The target was TDP-fucosamine acetyltransferase from Roseobacteraceae, of which the sequence used may represent a single domain. The site combined a helical face, bearing both charged and small side chains, with neighbouring strands and loops. All structures and binding outcomes described here were predicted computationally, and none was measured in an experiment.

Target sequence: MKVSTPAEGPGRPLLTFFGVAAKVCFMACPQDNRHSSIAIRSYQGADRIWVEDANVRFYRAFHDFDSTFADAVSAALDLLEGQMSDARSLYLIAESGRQPVGCIFLSAETSTVSRIRLFYLEEAYRGRGTGKRLLSAVVTAAREKGFETVRVSTFDRHPEACRLYESFGFEAVSTARSKAFGKDMRQVDYELLLVGGAL

Starting binder sequence: QKIDDWEEHEIYGNDGRLIGVLFVDFENGEYDFVMFEKEDEEEFKEIKRRLEKIMSSENWEEELREFIEELRKRKRR

Computed backbone of the complex, before any changes:
């Protein structure tokens, strides 16, 4: 497994920014439901502050990761922004009104392998299928861009993310125990085969 | 192309490129769309305008399916 971010750590690339975690139920009025409540657009440089803050806030609140996590998110974004002009990259922001509420980043690892990074959705917008739609959009794009494989990693303490990936046909191909950002965590590495696969 | 009762439909631009996806919940009359690239913004404004008109009509479901098929037929390679 390869990590697109610079990593501090003995013998192991540092990897892992995820996920759709908690479900929030929101019922829209039928008359109001004929219009989109969430718009999804391309990431722009001005979104970076929100992406950093949202990912750091979520992981500190749910896993009490130490301060090195913020550095890892920043480093991941440095690498991703360095790849923004690659025609095979797809970086998406979900918005409610003009407020970012979610993100997902697809980038090339090799000529045939892509990777999802920094997949996050604000808690108020979980449980409404928005995470499924973000993931579906980047998988569709990965297939159209000619990738044969999509990779994503998460922690096993994110069972909703694990179930989401598995529901799309991702298969766990490895796990690794590590002390991640001051916590003992088990990373699960998933792959989705786009050619000859279940999808 | 269903994702949790939503249908996923690819959106092809006038040049035949895949420019986004449209997600539709026909039971509740909801939709989301995804614009892949900023340079397609003007084309997506027109798509959004037509979607808003369709969703306001009495025959919105039939009109929406016709529009989705129109967008899909733009696919070239």
């Amino acid at each position: 497994m390869k990590v697109s971010t610079p990593a501090e750590g003995p013998g192991r690339p540092l990897l892992t920014f995820f996920g759709v975690a908690a479900k929030v139920c929101f019922m829209a009025c039928p008359q109001d439901n004929r219009h989109s409540s969430i718009a999804i657009r391309s990431y722009q440089g001005a979104d970076r502050i929100w992406v950093e803050d949202a990912n750091v806030r979520f992981y500190r609140a749910f896993h009490d990761f130490d301060s090195t996590f913020a550095d890892a998110v920043s480093a991941a974004l440095d690498l991703l922004e360095g790849q923004m002009s690659d025609a095979r990259s797809l970086y998406l922001i979900a918005e409610s009104g003009r407020q970012p509420v979610g993100c997902i980043f697809l980038s090339a690892e090799t000529s045939t392998v892509s990777r999802i990074r920094l997949f996050y959705l604000e808690e108020a917008y979980r449980g409404r299928g928005t995470g499924k739609r973000l993931l579906s959009a980047v998988v569709t794009a990965a297939r159209e861009k000619g990738f044969e494989t999509v990779r994503v990693s998460t922690f096993d303490r994110h069972p909703e993310a694990c179930r989401l990936y598995e529901s799309f046909g991702f298969e766990a191909v490895s796990t690794a125990r590590s002390k991640a950002f001051g916590k003992d965590m088990r990373q699960v590495d998933y792959e989705l085969l786009l050619v000859g696969g279940a999808l | 192309q269903k994702i949790d009762d939503w249908e996923e439909h690819e959106i092809y631009g006038n040049d035949g490129r895949l420019i986004g996806v449209l997600f539709v919940d026909f039971e509740n009359g909801e939709y989301d769309f995804v614009m892949f690239e900023k340079e397609d913004e003007e084309e997506f404004k027109e798509i959004k305008r037509r979607l808003e008109k369709i969703m306001s009509s009495e025959n919105w479901e039939e009109e929406l399916r016709e529009f989705i098929e129109e967008l899909r037929k733009r696919k070239r390679r």

The starting design was a 77-residue minibinder. Its fourth strand ran alongside target residues Asn33 to Ile40, and binder Phe36, in the following loop, lay against target Leu90 and Ala141. The other three strands faced the target helix around Lys132, Arg133, Ser136 and Thr140. Each round applied one or more changes to the binder, always starting from the best design so far.

In round 1, Phe33Pro scored far above the starting design. Binder Phe33, in the fourth strand, had formed a backbone hydrogen bond with target Ile40, whereas proline, which has no amide hydrogen, rested against target His35. Binder Tyr31 gained backbone pairing with target Arg34 and Ser36, while binder Met35 lost its pairing with Ile40 and binder Val34 left target Leu92 and Ala137. The rigid ring may have reseated the strand more favourably, and the change was carried forward.

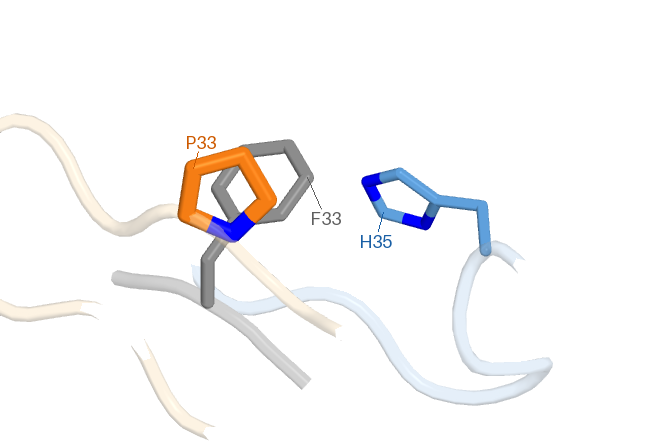
Phe33Pro beside target His35, with the old side chain in gray, the new one in orange and the target in blue. These views use one predicted model apiece and draw its polar contacts as dashes; the text goes by what most predictions agree on, which may be fewer bonds.

Round 2 tested Met35Gly, and predicted affinity fell sharply. In the best design so far, the backbone of this fourth-strand methionine hydrogen-bonded to target Ser42. With glycine, the binder could not be placed reliably on the target. Glycine can make the same backbone bond, so the likelier cause was a more flexible strand or the loss of side-chain packing.

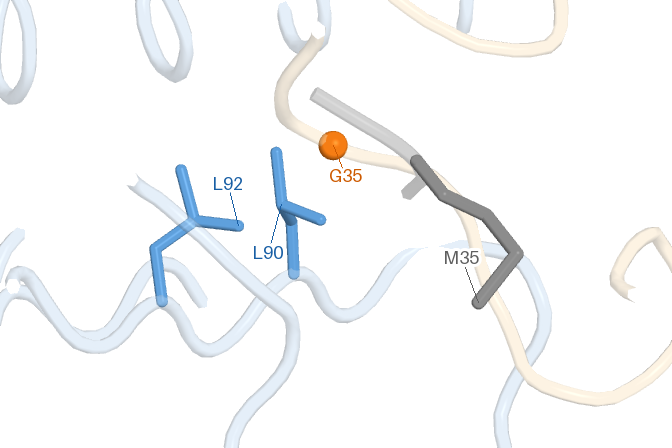
Met35Gly, overlaid on the earlier design's pose, with target Leu90 and Leu92.

Val34Phe, in round 3, made the design much less likely to bind, by the model. Valine had projected from the fourth strand onto target Ile40, and the variant had no dependable bound arrangement. A compact, branched side chain suits a strand, and the aromatic ring was probably too large for the space beside Ile40.

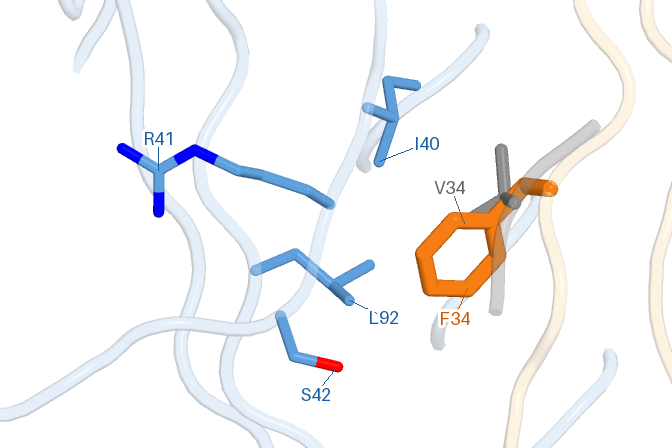
Val34Phe among target Ile40, Arg41, Ser42 and Leu92.

In round 4, Met35Val underperformed in silico by a wide margin. The backbone hydrogen bond to target Ser42 disappeared, and valine only grazed Ser42 and Leu92. Along the same strand, binder Pro33 left target His35 and binder Tyr31 lost its backbone pairing with target Arg34. Since valine favours strands, flexibility alone could not explain both replacements of Met35, which suggested that its long, unbranched side chain helped position this segment.

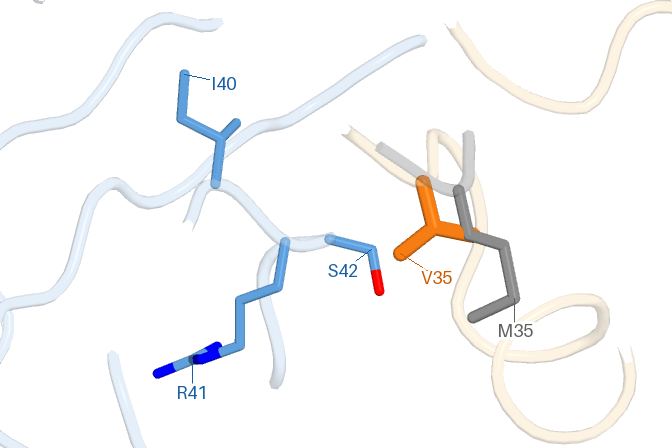
Met35Val with target Ile40, Arg41 and Ser42.

Round 5 combined Phe36Tyr + Lys75Asn and scored far below the best design so far. Tyrosine retained the loop's packing against target Leu90 and Ala141 and hydrogen-bonded to the backbone of Ala137, but the bond to target Ser42 was lost. Near the binder's C terminus, Asn75 gave up a glancing contact with target Glu144. Accommodating a hydroxyl in a largely nonpolar patch may have displaced the loop, although the two changes were not separated.

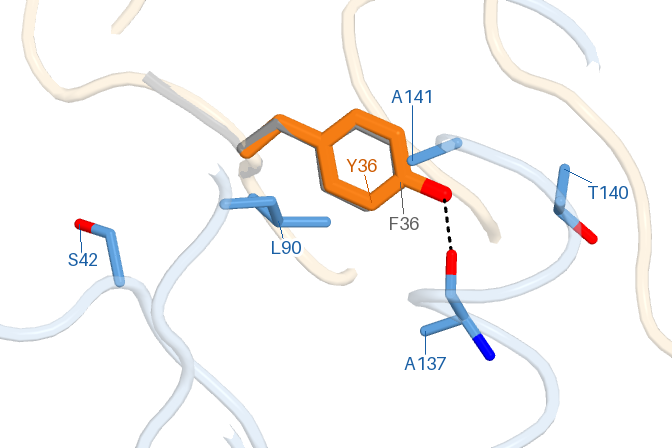
Phe36Tyr with target Ser42, Leu90, Ala137, Thr140 and Ala141.

Predicted affinity fell steeply with Asn14Lys + Asp32Glu in round 6. Binder loop position 14 had no lasting target contact in either form. Asp32, in the fourth strand, had touched target Ala39, hydrogen-bonded to the backbone of Ile40 and formed a salt bridge with Arg133. Glutamate kept the salt bridge and lay against Ile40 but lost the hydrogen bond. Its extra methylene plausibly spoiled that geometry, though an effect of Lys14 could not be excluded.

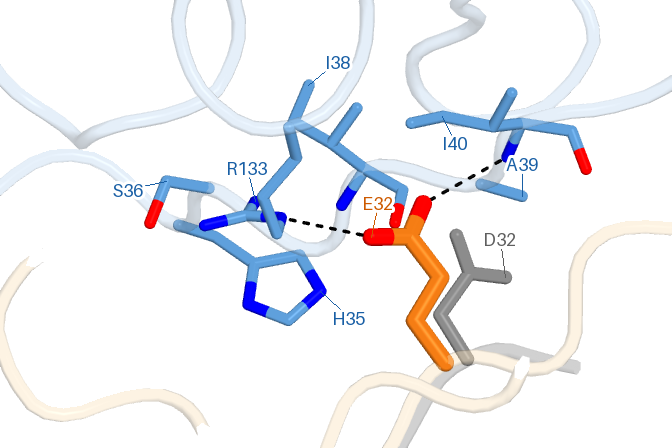
Asp32Glu with nearby target residues, including Ala39, Ile40 and Arg133.

In round 7, Leu18Ala scored far below the best design so far. This loop residue still touched target Glu144, but the binder shifted on the target. Binder Phe36 gained contact with target Thr140 and Glu144, while binder Tyr31 lost its hold on target Arg34. The bulk of leucine may have acted as a spacer that set the binder's position against the helix.

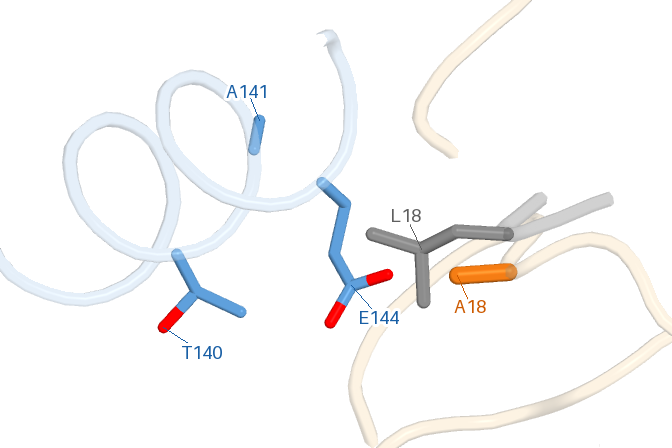
Leu18Ala opposite target Thr140, Ala141 and Glu144.

Round 8 introduced Phe36Pro, which the model rated much less likely to bind. Phenylalanine had covered target Leu90 and Ala141 while its backbone bonded to Ser42, and no reliable complex was predicted without it. Proline removed both the aromatic surface and the amide hydrogen and also constrained the loop, any of which could have contributed.

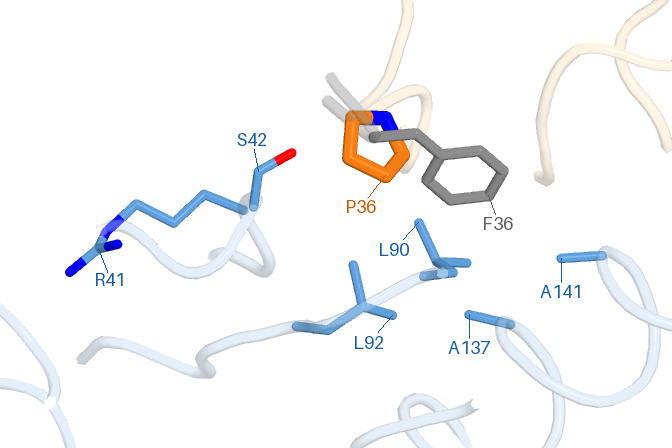
Phe36Pro with surrounding target residues, including Ser42, Leu90 and Ala141.

Met35His + Met55Asp, in round 9, strongly underperformed in silico. Histidine leaned on target Arg41, and the position's backbone bond to target Ser42 was lost. Asp55, in the binder's first helix, kept methionine's contact with target Arg34 and added a salt bridge, but the binder moved and its Tyr31 left target Arg34 and His35. The result resembled the other Met35 replacements, although the share due to Asp55 remained unknown.

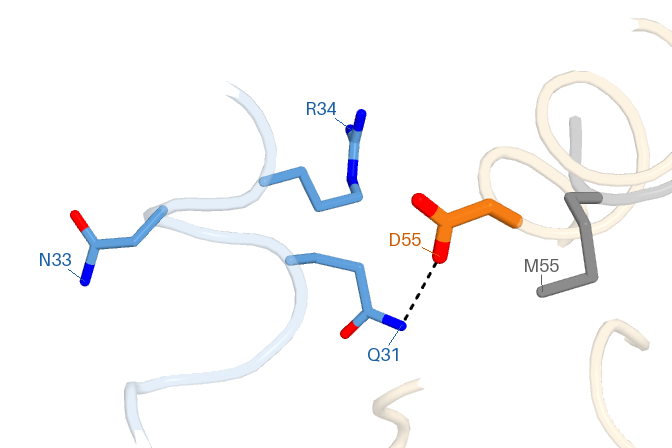
Met55Asp near target Gln31, Asn33 and Arg34.

Round 10 paired Phe23Glu + Pro33Val, with a large fall in predicted affinity. Phe23, in the third strand, had lain across target Arg133 and Ala137, and Pro33 had met target His35. The variant could not be positioned with confidence. It put a charge where a ring had covered nonpolar surface and also removed the proline favoured in round 1, so either change could have been responsible.

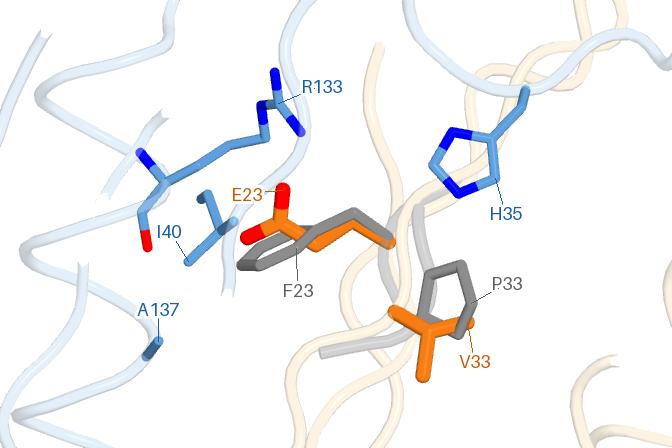
Phe23Glu + Pro33Val, overlaid on the earlier design's pose, with target His35, Ile40, Arg133 and Ala137.

In round 11, Asp32Gly scored far below the best design so far. Glycine removed the carboxylate that had linked the backbone of target Ile40 to target Arg133, and no well-defined complex remained. This single change supported the inference that aspartate tied the strand and helix portions of the site together, although glycine may also have loosened the binder's own strand.

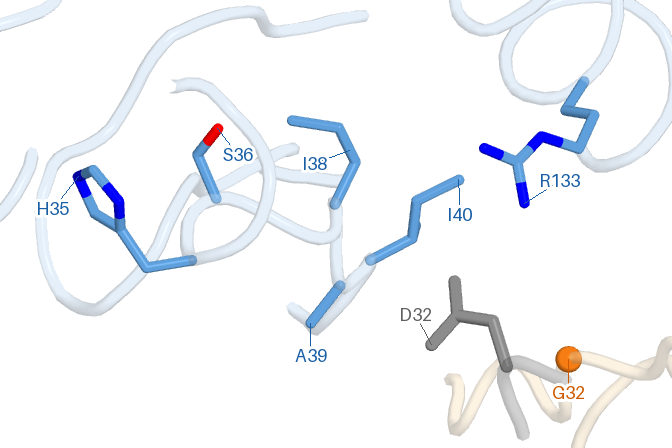
Asp32Gly with target His35, Ser36, Ile38, Ala39, Ile40 and Arg133.

Leu18Asn lowered predicted affinity in round 12. Asparagine stayed against target Glu144, but the binder again shifted: its Val21 gained contact with target Ala137, while its Ile3 and Glu8 no longer packed against Ser136. The penalty was smaller than with alanine, consistent with a side chain of nearer size partly replacing leucine's bulk without supplying its nonpolar surface.

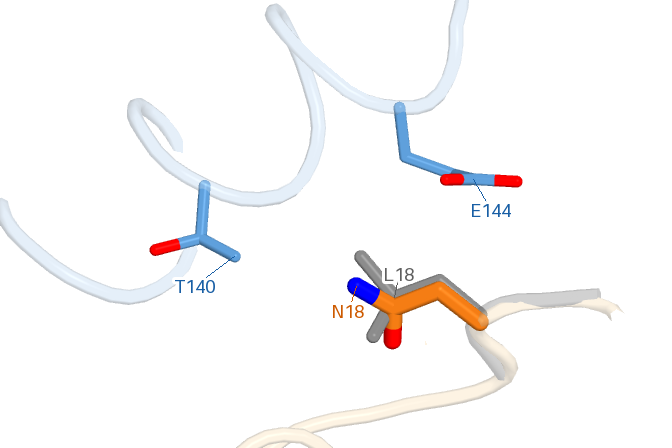
Leu18Asn with target Thr140 and Glu144, the old binder overlaid on the new pose.

In round 13, Trp6Glu underperformed the best design so far in silico. Tryptophan, in the second strand, had rested on target Arg133. Glutamate kept that contact and added a salt bridge, but binder Ile3 and Asp4 lost their packing against target Lys132. The broad indole probably supported this end of the interface better than another charge pair with an arginine already engaged by binder Asp32.

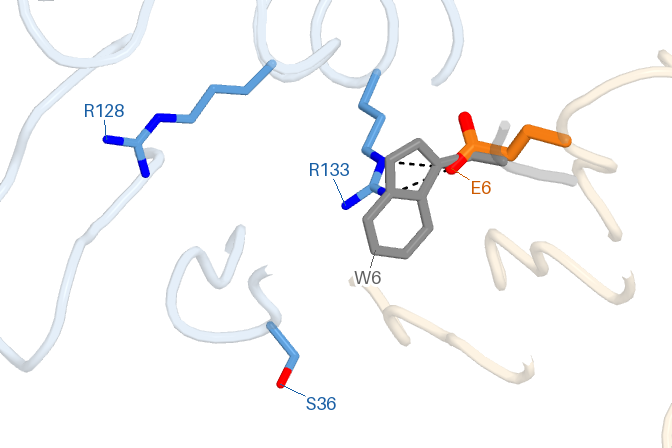
Trp6Glu with target Ser36, Arg128 and Arg133.

Round 14 tested Met55Tyr, which scored about level with the best design so far. The helical methionine had packed against target Arg34, whereas tyrosine only brushed Gln31, Asn33 and Arg34. That packing therefore appeared to contribute little, and Met55 was retained.

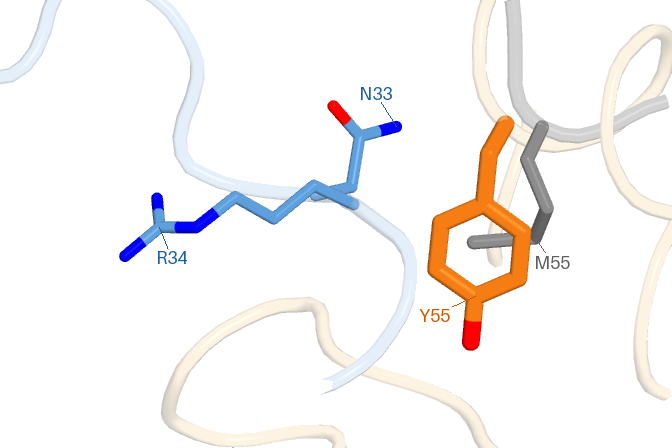
Met55Tyr beside target Asn33 and Arg34.

With Glu8Met + Glu37Asn, in round 15, predicted affinity rose. Glu8, in the second strand, had hydrogen-bonded to target Ser136 and Thr140, while methionine kept only the packing against Ser136. At binder loop position 37, a salt bridge to target Lys145 became a hydrogen bond. Binder Val34 gained contact with target Leu92 and binder Phe36 with Thr140, although binder Tyr31 left target Arg34. Better nonpolar packing may have outweighed the lost polar bonds. Neither change could be credited alone, and both were carried forward.

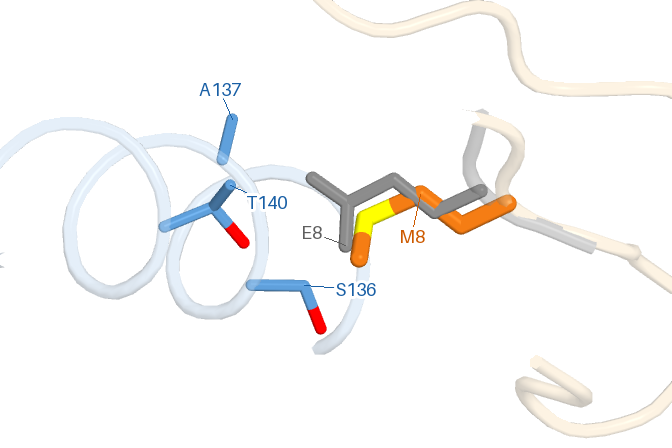
Glu8Met facing target Ser136, Ala137 and Thr140.

Asp32Tyr + Phe36Met, in round 16, scored far below the new best design so far. Asp32 had bridged target Ile40 and Arg133, and Phe36 had covered target Leu90, Thr140 and Ala141. The variant yielded no trustworthy placement. Tyrosine could not supply the salt bridge and methionine lacked the flat ring, so both were plausible causes.

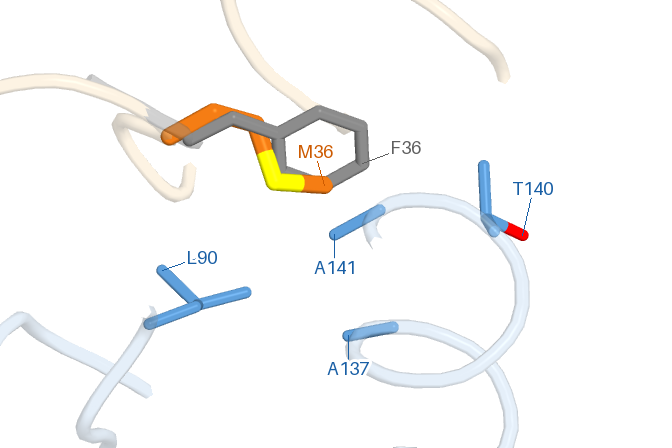
Phe36Met with target Leu90, Ala137, Thr140 and Ala141.

In round 17, Val21Glu + Glu30Tyr left the design far less likely to bind, by the model. Val21, in the third strand, had touched target Thr140, and glutamate added hydrogen bonds to Ser136 and Thr140. Tyr30, in the fourth strand, settled against target Ser36, which Glu30 had only skimmed. However, binder Met8, Phe23 and Phe36 lost contact with target Ser136, Ala137 and Leu90, respectively. The new interactions apparently came at the expense of more useful packing, though neither change was tested alone.

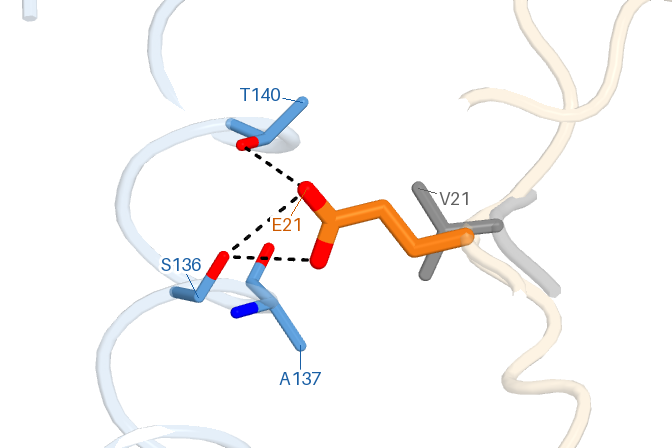
Val21Glu opposite target Ser136, Ala137 and Thr140.

Round 18 tested Lys75Arg, and predicted affinity was essentially unchanged. Neither side chain made a persistent target contact from this C-terminal loop, and the positive charge was conserved, which probably explained the neutral result. The change was not kept.

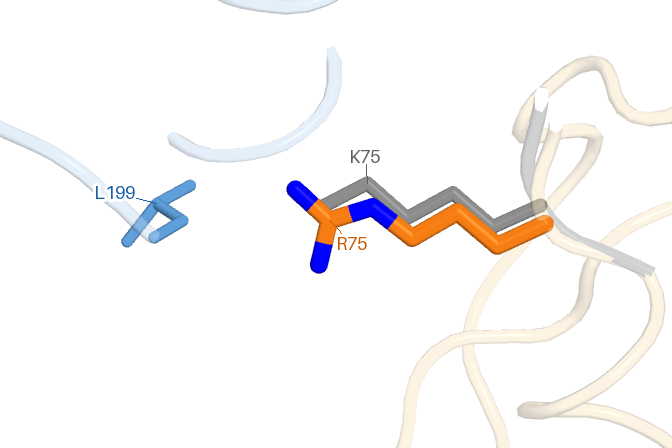
Lys75Arg with target Leu199.

The best design overall came from round 15 and carried Glu8Met + Phe33Pro + Glu37Asn. It scored far above the starting design, and its interface was predicted with confidence.

Final binder sequence: QKIDDWEMHEIYGNDGRLIGVLFVDFENGEYDPVMFNKEDEEEFKEIKRRLEKIMSSENWEEELREFIEELRKRKRR

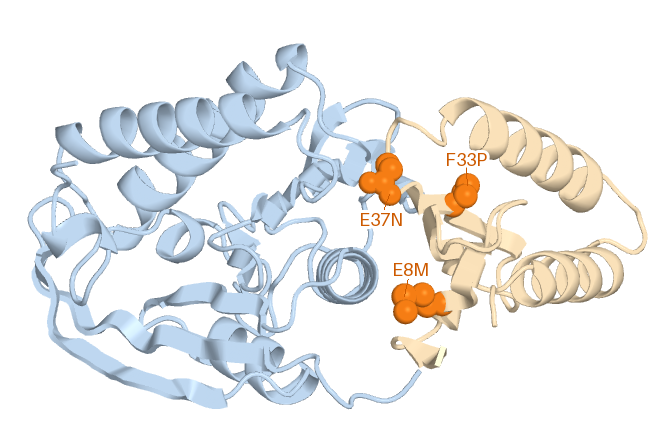
The final complex, with the target in pale blue, the binder in pale orange and the side chains that differ from the start as orange spheres.

Taken together, the predictions favoured a binder anchored by its residues 32 to 36. They preferred a short acidic side chain at 32 to reach both target Arg133 and the Ile40 backbone, a compact nonpolar one at 34 against target Ile40 and Leu92, and phenylalanine at 36 over target Leu90, Thr140 and Ala141. Proline at 33 and methionine at 35 were also favoured, perhaps for shaping the strand, since neither was a steady contact in the final complex. Along the target helix, the preferred binder residues were Trp6 over Arg133 and Leu18 against Glu144. Support for nonpolar Met8, Val21 and Phe23 on that face, and for Asn37 beside target Lys145, came only from paired changes. Binder positions 55 and 75 tolerated tyrosine and arginine, respectively, without benefit.

The predictions disfavoured glycine in the anchoring strand, a bulky ring at binder position 34, proline at 36, and smaller or more polar replacements at 6 and 18. They also argued against adding a salt bridge or hydrogen bond where it cost the surrounding nonpolar packing.